# Mutating an antibody Fv against a UDP-N-acetylglucosamine acyltransferase

An arginine stood out in this site, offering both a charge to pair with and a long side chain to lie against. It belonged to a loop of acyl-[acyl-carrier-protein]--UDP-N-acetylglucosamine O-acyltransferase from a Pseudomonadota bacterium. All structures and binding outcomes here were computed, and none was measured.

Target sequence: MGNDNWIMAYVHIAHDCQVGNNTIFANNTTLGGHVEVGDNVIFGGFSGAHQFCKIGAHSFLGMYSGVARDLPPYVIVMGQPAEPRGINPLGFKKKRFLKGSNKEH

Starting Fv: VH: EVQLVESGGGLIQPGGSLRLSCSASEFTISDYYMTWVRQAPGKGLEWVSIIVDKRTTIYADSVKGRFSISRDDSRNTLYLQMNSLRAEDTAVYYCARMLYAFPDDGISFFLDIWGQGTMVTVSS VL: QSALTQPPSASGSPGQSVTISCTGTRSNIGALIGASWYQQHPGKAPKLIISEDSKRPSGVPARFSGSKSGNRASLTVSGLQTEDEADYYCSSLDVNTFSTVFGTGTKVTVL

The two are predicted to dock like this:
Amino acid sequence: MGNDNWIMAYVHIAHDCQVGNNTIFANNTTLGGHVEVGDNVIFGGFSGAHQFCKIGAHSFLGMYSGVARDLPPYVIVMGQPAEPRGINPLGFKKKRFLKGSNKEH
Amino acid sequence: EVQLVESGGGLIQPGGSLRLSCSASEFTISDYYMTWVRQAPGKGLEWVSIIVDKRTTIYADSVKGRFSISRDDSRNTLYLQMNSLRAEDTAVYYCARMLYAFPDDGISFFLDIWGQGTMVTVSS
Amino acid sequence: QSALTQPPSASGSPGQSVTISCTGTRSNIGALIGASWYQQHPGKAPKLIISEDSKRPSGVPARFSGSKSGNRASLTVSGLQTEDEADYYCSSLDVNTFSTVFGTGTKVTVL
Repeated sequence: MGNDNWIMAYVHIAHDCQVGNNTIFANNTTLGGHVEVGDNVIFGGFSGAHQFCKIGAHSFLGMYSGVARDLPPYVIVMGQPAEPRGINPLGFKKKRFLKGSNKEH
Repeated sequence: EVQLVESGGGLIQPGGSLRLSCSASEFTISDYYMTWVRQAPGKGLEWVSIIVDKRTTIYADSVKGRFSISRDDSRNTLYLQMNSLRAEDTAVYYCARMLYAFPDDGISFFLDIWGQGTMVTVSS
Repeated sequence: QSALTQPPSASGSPGQSVTISCTGTRSNIGALIGASWYQQHPGKAPKLIISEDSKRPSGVPARFSGSKSGNRASLTVSGLQTEDEADYYCSSLDVNTFSTVFGTGTKVTVL
């Protein structure tokens, strides 16, 4: 477990997980075994990741989201199984950030 | 011009129903999170609902079970169905577009485009 | 009940600075969820003036600045002008519920 992490109530981090720095685990977040969590990842309430998943840095898992595969960095995911939300995978990411955002996804 | 225009407000009796519309110009609403925010006369802003996609909608506790957010992608229009209206639902209702960004730490959500609002009055 | 706390009012003379605090919790601003700020003139819709704690959208004067530390965000209006008289709201998001939260609002009066 890295530094500056915030773990709220009823969080379960199973065996052999590797958690980076500056992460947030909101209430009732659950990780299976051998999950790798990048820096600056935020887990929303009741979110979780299946064993052996790699969660890319700066990603946000929305409330009740369940991740069943690796996530790239800088995505918002929601649902079970979790799906990217608010980012068009067909390349419209740059359009959304032309209006003053300082990051691309 | 990128624009949101609300309509459908009016005077309604308690227990009644009303459907608000929000038409978007020069952007596709299905590419963004869309939000309803209300403001009672002389009061502050209160978040009402957000639609992430057709399957993912979230509501404030004060309206949960009575209000339903939806969208019609073919008309590029956001809706708020309001049922079982109460006097405390009296407010100007705004639709707004939500963007997000990743600063050095964490994440930021913000409402970059707002409509002009539509007034809903619930009174006998 | 998850409103962010703001002072109800602030005032200054033209050319002075006012700073508005916005205090959240460890579930929103304190959970590294950025703050945004909205200006609202009477009878008008709110307008985004600060996003991502400190970023100004195009067209917002440089006299508006924002910062965040811990669970507290701040908006400063320097070089106060008559048109800055308005209501100001901060906003963030709760990580547990994905609910947007607004501040209680601050009325800025230019004396």

Binder residues carry H: (heavy chain) or L: (light chain), and target residues have no prefix. Numbering is sequential along each chain. Each mutant was made from, and compared with, the best design so far, called the reference.

At the start, the arginine, R85, formed a salt bridge with H:D53 of CDR-H2. CDR-H3 lay against F60, Y74 and I76, while CDR-L3 reached from A26 and N27 to F60 and M78.

## L:I29→R + L:N96→Q

L:I29 in CDR-L1 had no lasting target contact. L:N96 in CDR-L3 lay against N27 and hydrogen-bonded to its backbone. In simulations of the complex, the mutant was predicted to bind more favorably than the starting design, and it became the reference.

L:Q96 kept those interactions, reached A26 and G45, and made a backbone hydrogen bond with G45 in place of L:V95. The pose shifted, bringing H:T56 to R85, L:L93 to F60 and L:T97 to M63. Since L:R29 found no partner, glutamine's extra reach was the likelier cause, though it was not tested alone.

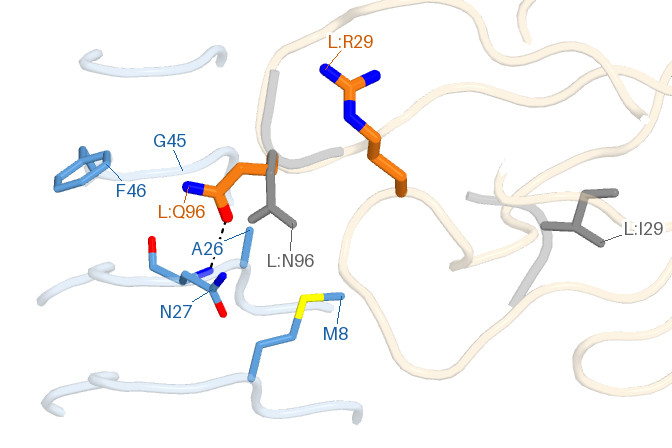
L:N96→Q and L:I29→R, with old side chains gray, new ones orange, and target residues including A26, N27 and G45 blue. Throughout, dashed lines are the polar contacts of just the one model drawn; the text counts only contacts that most of the models share.

## H:F102→L + H:D105→I

In CDR-H3, H:F102 rested on H58 and Y74, and the backbone of H:D105 hydrogen-bonded to N22. Predicted affinity decreased relative to the reference.

H:L102 kept only Y74, and H:I105 lost the bond to N22, although H:I107 gained I42 in the shifted pose. Leucine may have been too small to replace the ring, but either mutation could have been responsible.

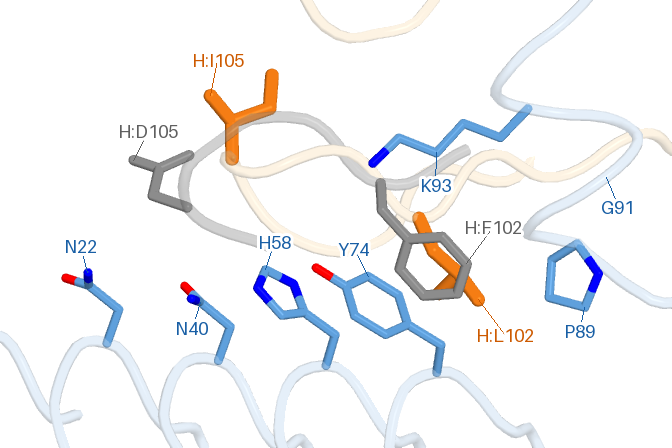
H:F102→L and H:D105→I with target N22, H58 and Y74.

## L:N28→D + L:Q96→N

L:N28 in CDR-L1 touched M8, while L:Q96 spanned A26, N27 and G45. The pair made modelled binding weaker.

L:D28 left M8 and only grazed N27. L:N96 still bonded to N27 but lost A26 and G45, whose backbone bond returned to L:V95. This again suggested that the longer amide fitted better, although the new charge may also have cost something.

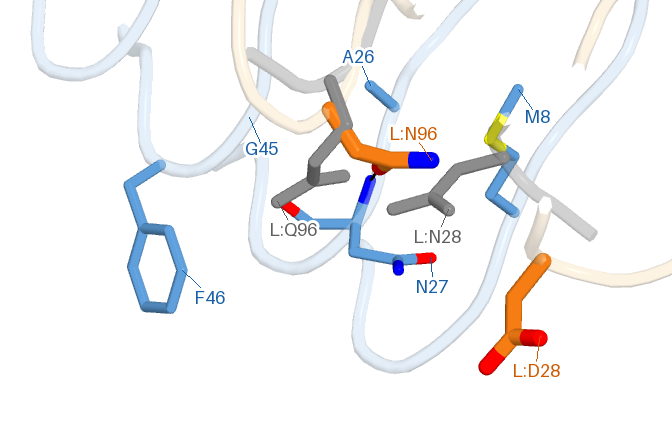
L:Q96→N and L:N28→D with target M8, A26, N27 and G45.

## H:I107→L + L:A31→V

H:I107 in CDR-H3 sat against F60 and I76, and L:A31 in CDR-L1 brushed W6. The prediction was that these mutations may render the binder less potent than the reference.

L:V31 settled onto W6, while H:L107 traded I76 for I42 as the pose moved. Leucine branches farther from the backbone than isoleucine, and that shape may have suited this hydrophobic patch less well.

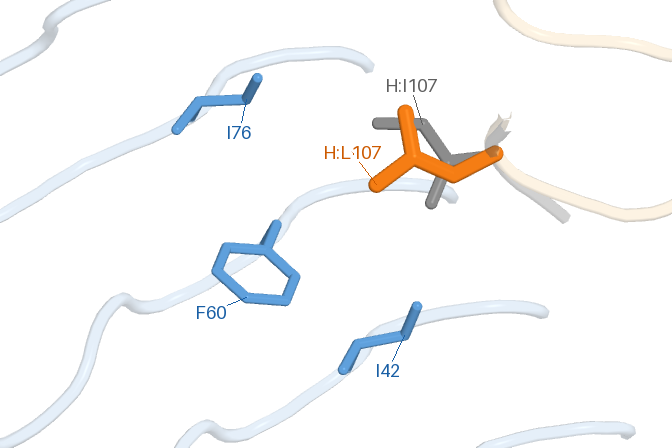
H:I107→L with target I42, F60 and I76.

## H:D31→W + H:F110→N

H:D31 in CDR-H1 skimmed I87 and N88, and H:F110 in CDR-H3 had no regular target partner. By the model's reckoning, the mutant was a weaker binder than the reference.

H:W31 scarcely reached I87, and H:N110 stayed off the target, so the contacts did not explain the loss. The phenylalanine may have supported its loop from within the antibody.

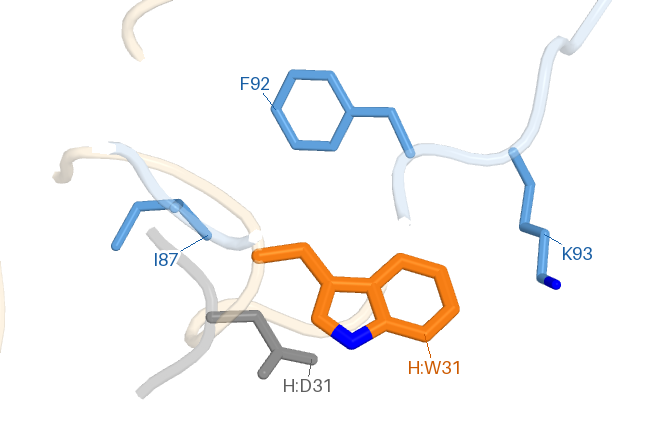
H:D31→W with target I87, F92 and K93.

## H:D53→Y + L:K55→R

H:D53 held the salt bridge to R85, while L:K55 in CDR-L2 made no persistent contact. On evaluation, this mutant was predicted to bind more weakly than the reference.

H:Y53 lay against R85 without pairing its charge, and H:Y33 lost contact with that arginine. L:R55 reached R96, putting positive charges close together. Both electrostatic changes were plausible costs.

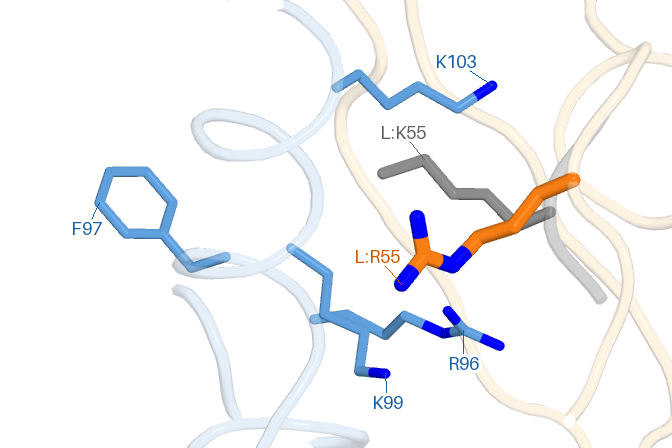
L:K55→R with target R96, F97, K99 and K103.

## H:D53→Y + L:S51→W

The aspartate paired with R85 was again replaced, now alongside L:S51, a framework residue without a target partner. The simulated complex formed less favorably than that of the reference.

H:Y53 touched R85 and G86, and L:W51 did not engage the target. The shifted pose added contacts with L90 and N40 but separated H:Y33 from R85. The missing salt bridge, common to both tyrosine mutants, was a likely cause.

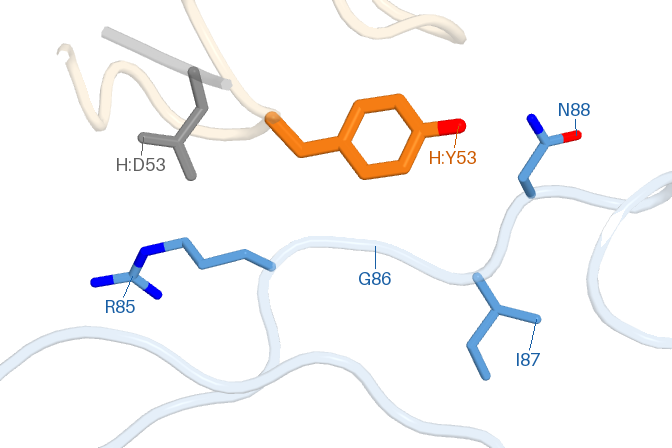
H:D53→Y with target R85, G86, I87 and N88.

## H:R55→M + H:F110→I

H:R55 in CDR-H2 sat near the like-charged R85, and H:F110 had no stable target contact. Computed affinity fell sharply from that of the reference.

H:M55 removed the repulsion but found no partner, and H:I110 only grazed L90. As the pose moved, H:Y33 and H:T56 lost R85, and H:F109 lost I76. Both replacements of H:F110 had now accompanied losses, consistent with a structural role, although H:R55 may have mattered too.

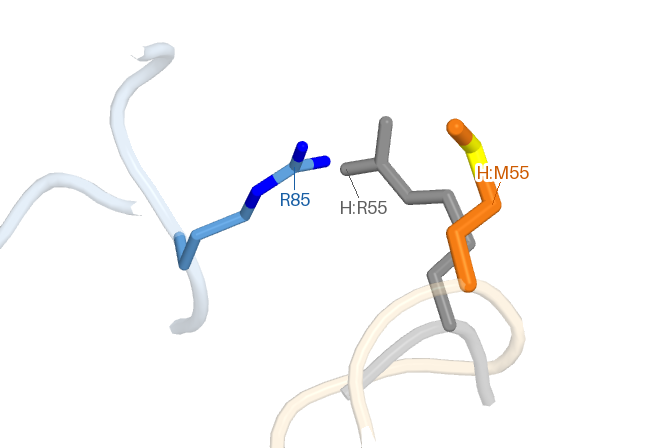
H:R55→M with target R85.

## H:T56→I + L:E52→W

H:T56 in CDR-H2 touched M78 and hydrogen-bonded to R85. L:E52 in CDR-L2 had no lasting contact. The mutations made predicted binding stronger, and both were carried into the new reference.

H:I56 gave up the hydrogen bond and lay against both M78 and R85. H:D53 also packed against R85, L:V95 reached F60, and L:Q96 added a hydrogen bond to N27. A nonpolar side chain probably suited the methionine and the arginine's aliphatic stem. L:W52 remained unengaged, but an indirect contribution could not be excluded.

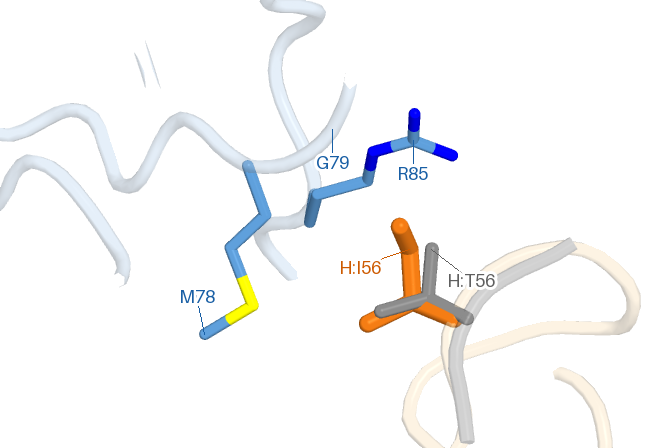
H:T56→I with target M78, G79 and R85.

## H:Y100→K + L:D53→N

H:Y100 in CDR-H3 covered I76 and G86, while L:D53 in CDR-L2 had no regular partner. Modelling indicated that the pair may render the binder more potent, and this mutant became the reference.

H:K100 kept I76, and L:N53 stayed off the target. In the shifted pose, H:F102 gained I76 as H:I107 and H:F109 left it, H:I107 reached I42 and H58, and L:R26 lost W6. The benefit may have come from this repacking of CDR-H3, though neither mutation was isolated.

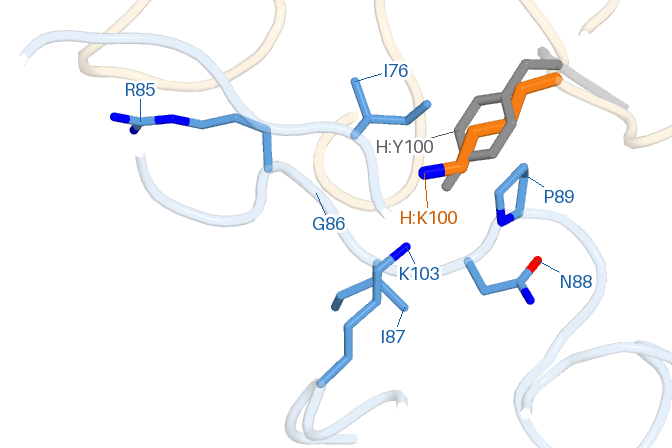
H:Y100→K with target I76, R85 and G86.

## H:D105→P + L:L32→F

H:D105 bonded to N22 through its backbone, and L:L32 in CDR-L1 lightly touched W6. The model judged the mutant a far weaker binder than the reference.

H:P105 touched N22 without the hydrogen bond, and L:F32 found no stable contact. The backbone bond to N40 passed from H:D104 to H:G106, and H:F102 lost I76. Proline lacks an amide hydrogen and restricts the backbone, so it may have distorted the loop.

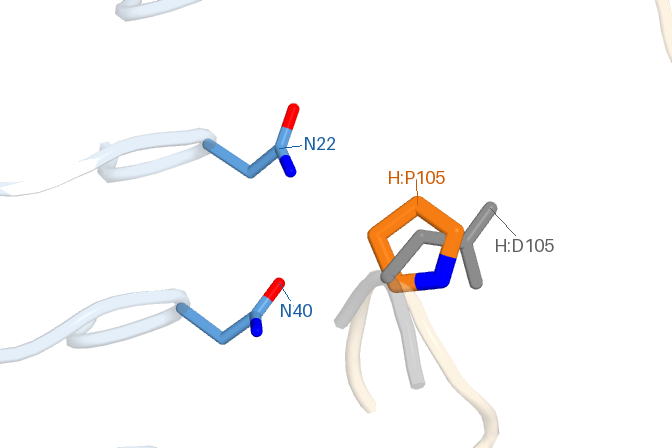
H:D105→P with target N22 and N40.

## H:F102→K + H:G106→D

H:F102 lay across H58, Y74 and I76, and the backbone of H:G106 hydrogen-bonded to H58. When evaluated, the mutant was predicted to bind far more weakly than the reference.

No reliable pose emerged, so its contacts were unknown. Putting a charge on a largely nonpolar patch, or adding a side chain at the closely apposed glycine, could each have disrupted CDR-H3.

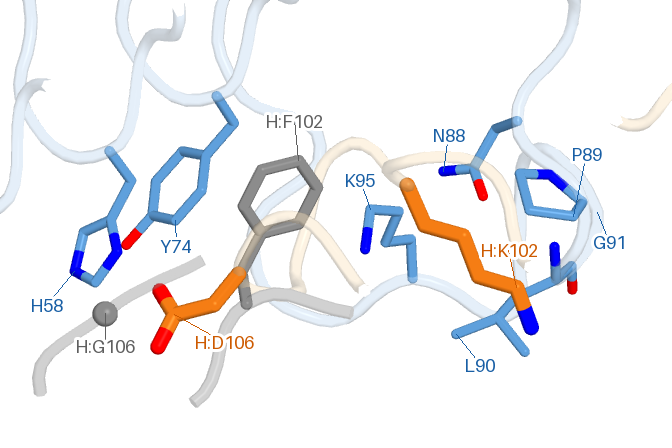
H:F102→K and H:G106→D laid onto the reference pose, with target H58 and Y74.

## H:Y33→G + H:D53→S

H:Y33 in CDR-H1 hydrogen-bonded to the backbone of R85, while H:D53 lay against its side chain and paired with its charge. In simulations, the mutant was predicted to bind far less favorably than the reference.

The binder could not be placed with confidence. Glycine cannot supply tyrosine's hydroxyl, nor serine aspartate's charge, so the hold on R85 was probably undermined.

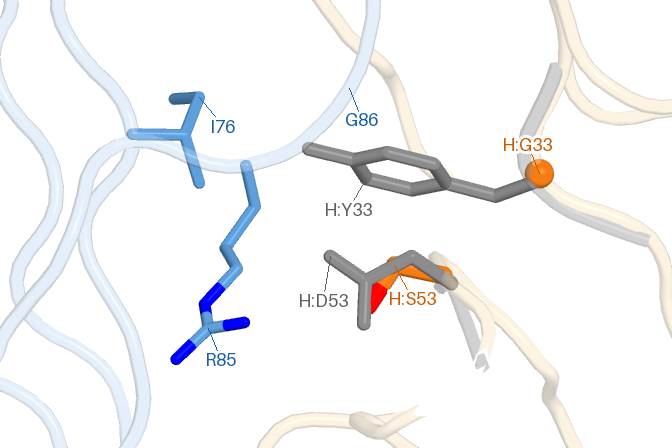
H:Y33→G and H:D53→S laid onto the reference pose, with target I76, R85 and G86.

## H:I107→L + L:L32→F

H:I107 now nestled among I42, H58, S59 and F60, while L:L32 brushed W6. Predicted affinity dropped steeply against the reference.

H:L107 touched only F60 and I76, and L:F32 had no steady partner. The backbone bonds from H:D104 to N40 and H:G106 to H58 disappeared. Both leucine mutants pointed to a preference for isoleucine's shape, but L:L32→F had also appeared in another large loss and may have shared the blame.

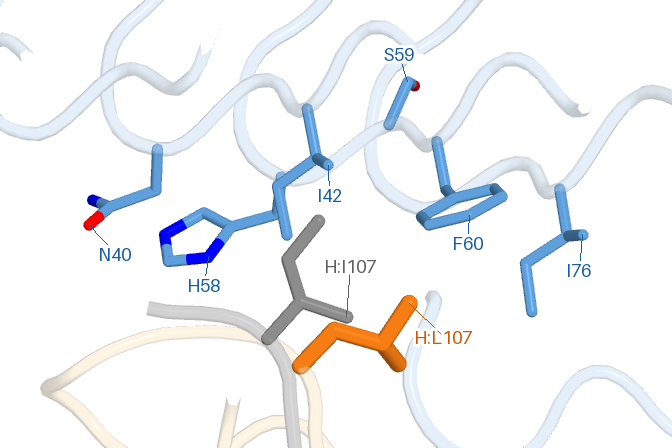
H:I107→L with target I42, H58, S59, F60 and I76.

## H:I56→V + H:G106→E

H:I56 bridged M78 and R85, and H:G106 made its backbone bond to H58. These mutations made computed binding much weaker.

The pose was too uncertain to assign contacts. Valine only trimmed one carbon, so glutamate in place of glycine seemed the likelier cause, echoing the earlier aspartate mutant at that position.

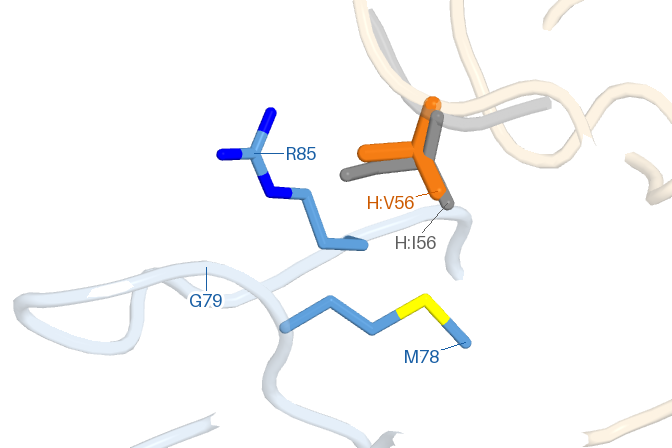
H:I56→V with target M78, G79 and R85.

## H:F102→I + H:F109→Q

In CDR-H3, H:F102 covered H58, Y74 and I76, and H:F109 leaned on F60. The calculation suggested that the pair may leave the binder far less potent than the reference.

No dependable arrangement of the complex was found. Removing both rings probably stripped away packing against the target's aromatic residues, though their shares could not be separated.

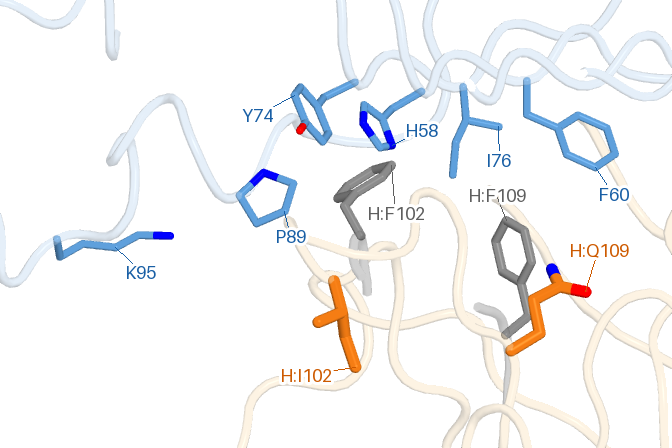
H:F102→I and H:F109→Q with target H58, F60, Y74 and I76.

## H:D53→G + H:G106→K

H:D53 was paired with R85, and H:G106 was bonded to H58. By the model's estimate, the mutant was a much weaker binder than the reference.

In the shifted pose, H:G53 merely grazed target L98, as H:K106 did N40. H:Y33, H:V52 and H:I56 all lost their contacts with R85, suggesting that the salt bridge organized this cluster. Both charges had now fared badly in place of H:G106, perhaps reflecting a need for glycine's small size or flexibility.

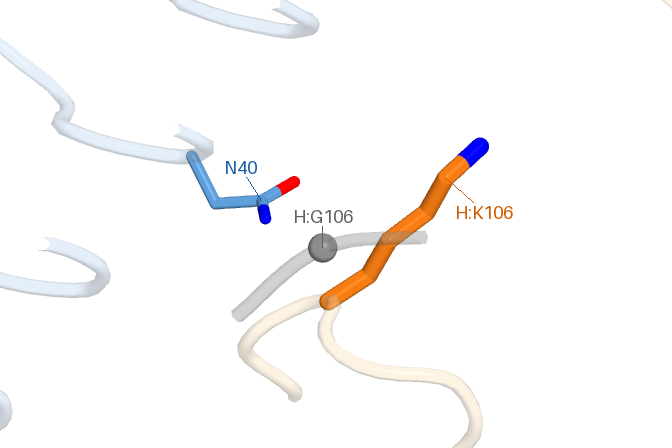
H:G106→K with target N40, the reference binder laid onto the mutant's pose.

## L:I33→V + L:F98→Y

L:I33 in CDR-L1 touched I24, and L:F98 in CDR-L3 sat against F60 and M78. Evaluation predicted far weaker binding than for the reference.

Despite the conservative changes, no trustworthy pose was obtained. The added hydroxyl may have been costly to bury against nonpolar side chains, or valine may have fallen short of I24.

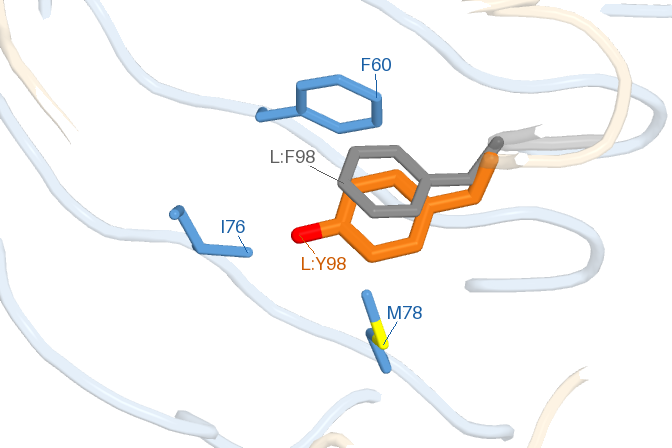
L:F98→Y with target F60, I76 and M78.

## L:I29→R + L:N96→Q + H:T56→I + L:E52→W + H:Y100→K + L:D53→N

The best design overall carried these six mutations. It was predicted to bind far better than the starting Fv, with a confidently modelled interface.

Final Fv: VH: EVQLVESGGGLIQPGGSLRLSCSASEFTISDYYMTWVRQAPGKGLEWVSIIVDKRITIYADSVKGRFSISRDDSRNTLYLQMNSLRAEDTAVYYCARMLKAFPDDGISFFLDIWGQGTMVTVSS VL: QSALTQPPSASGSPGQSVTISCTGTRSNRGALIGASWYQQHPGKAPKLIISWNSKRPSGVPARFSGSKSGNRASLTVSGLQTEDEADYYCSSLDVQTFSTVFGTGTKVTVL

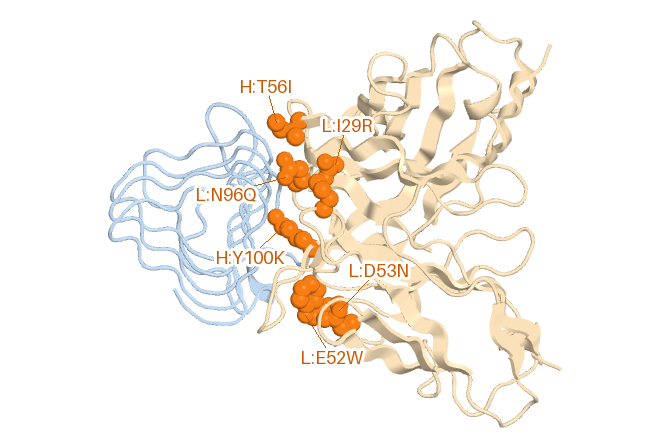
The whole final complex, with the target pale blue, the binder pale orange, and side chains that differ from the start as orange spheres.

## What this target wanted from a binder

The predictions favored surrounding R85 with an acid at H:D53, a hydrogen-bonding tyrosine at H:Y33, and aliphatic side chains at H:V52 and H:I56 that also covered M78. The hydrophobic surface around F60, Y74 and I76 was best served by phenylalanines at H:F102, H:F109 and L:F98 and by the β-branched H:I107, while H:K100 met I76 without needing a ring. The longer amide of L:Q96 suited A26, N27 and G45, and the backbone of H:D104, H:D105 and H:G106 bonded to N40, N22 and H58, respectively.

Because mutations came in pairs, each single-position preference remained an inference. With that limit, the predictions favored keeping H:F110 and avoiding loss of the R85 salt bridge, replacement of the interface phenylalanines, leucine for H:I107, phenylalanine for L:L32, proline for H:D105, and charged side chains in place of H:G106.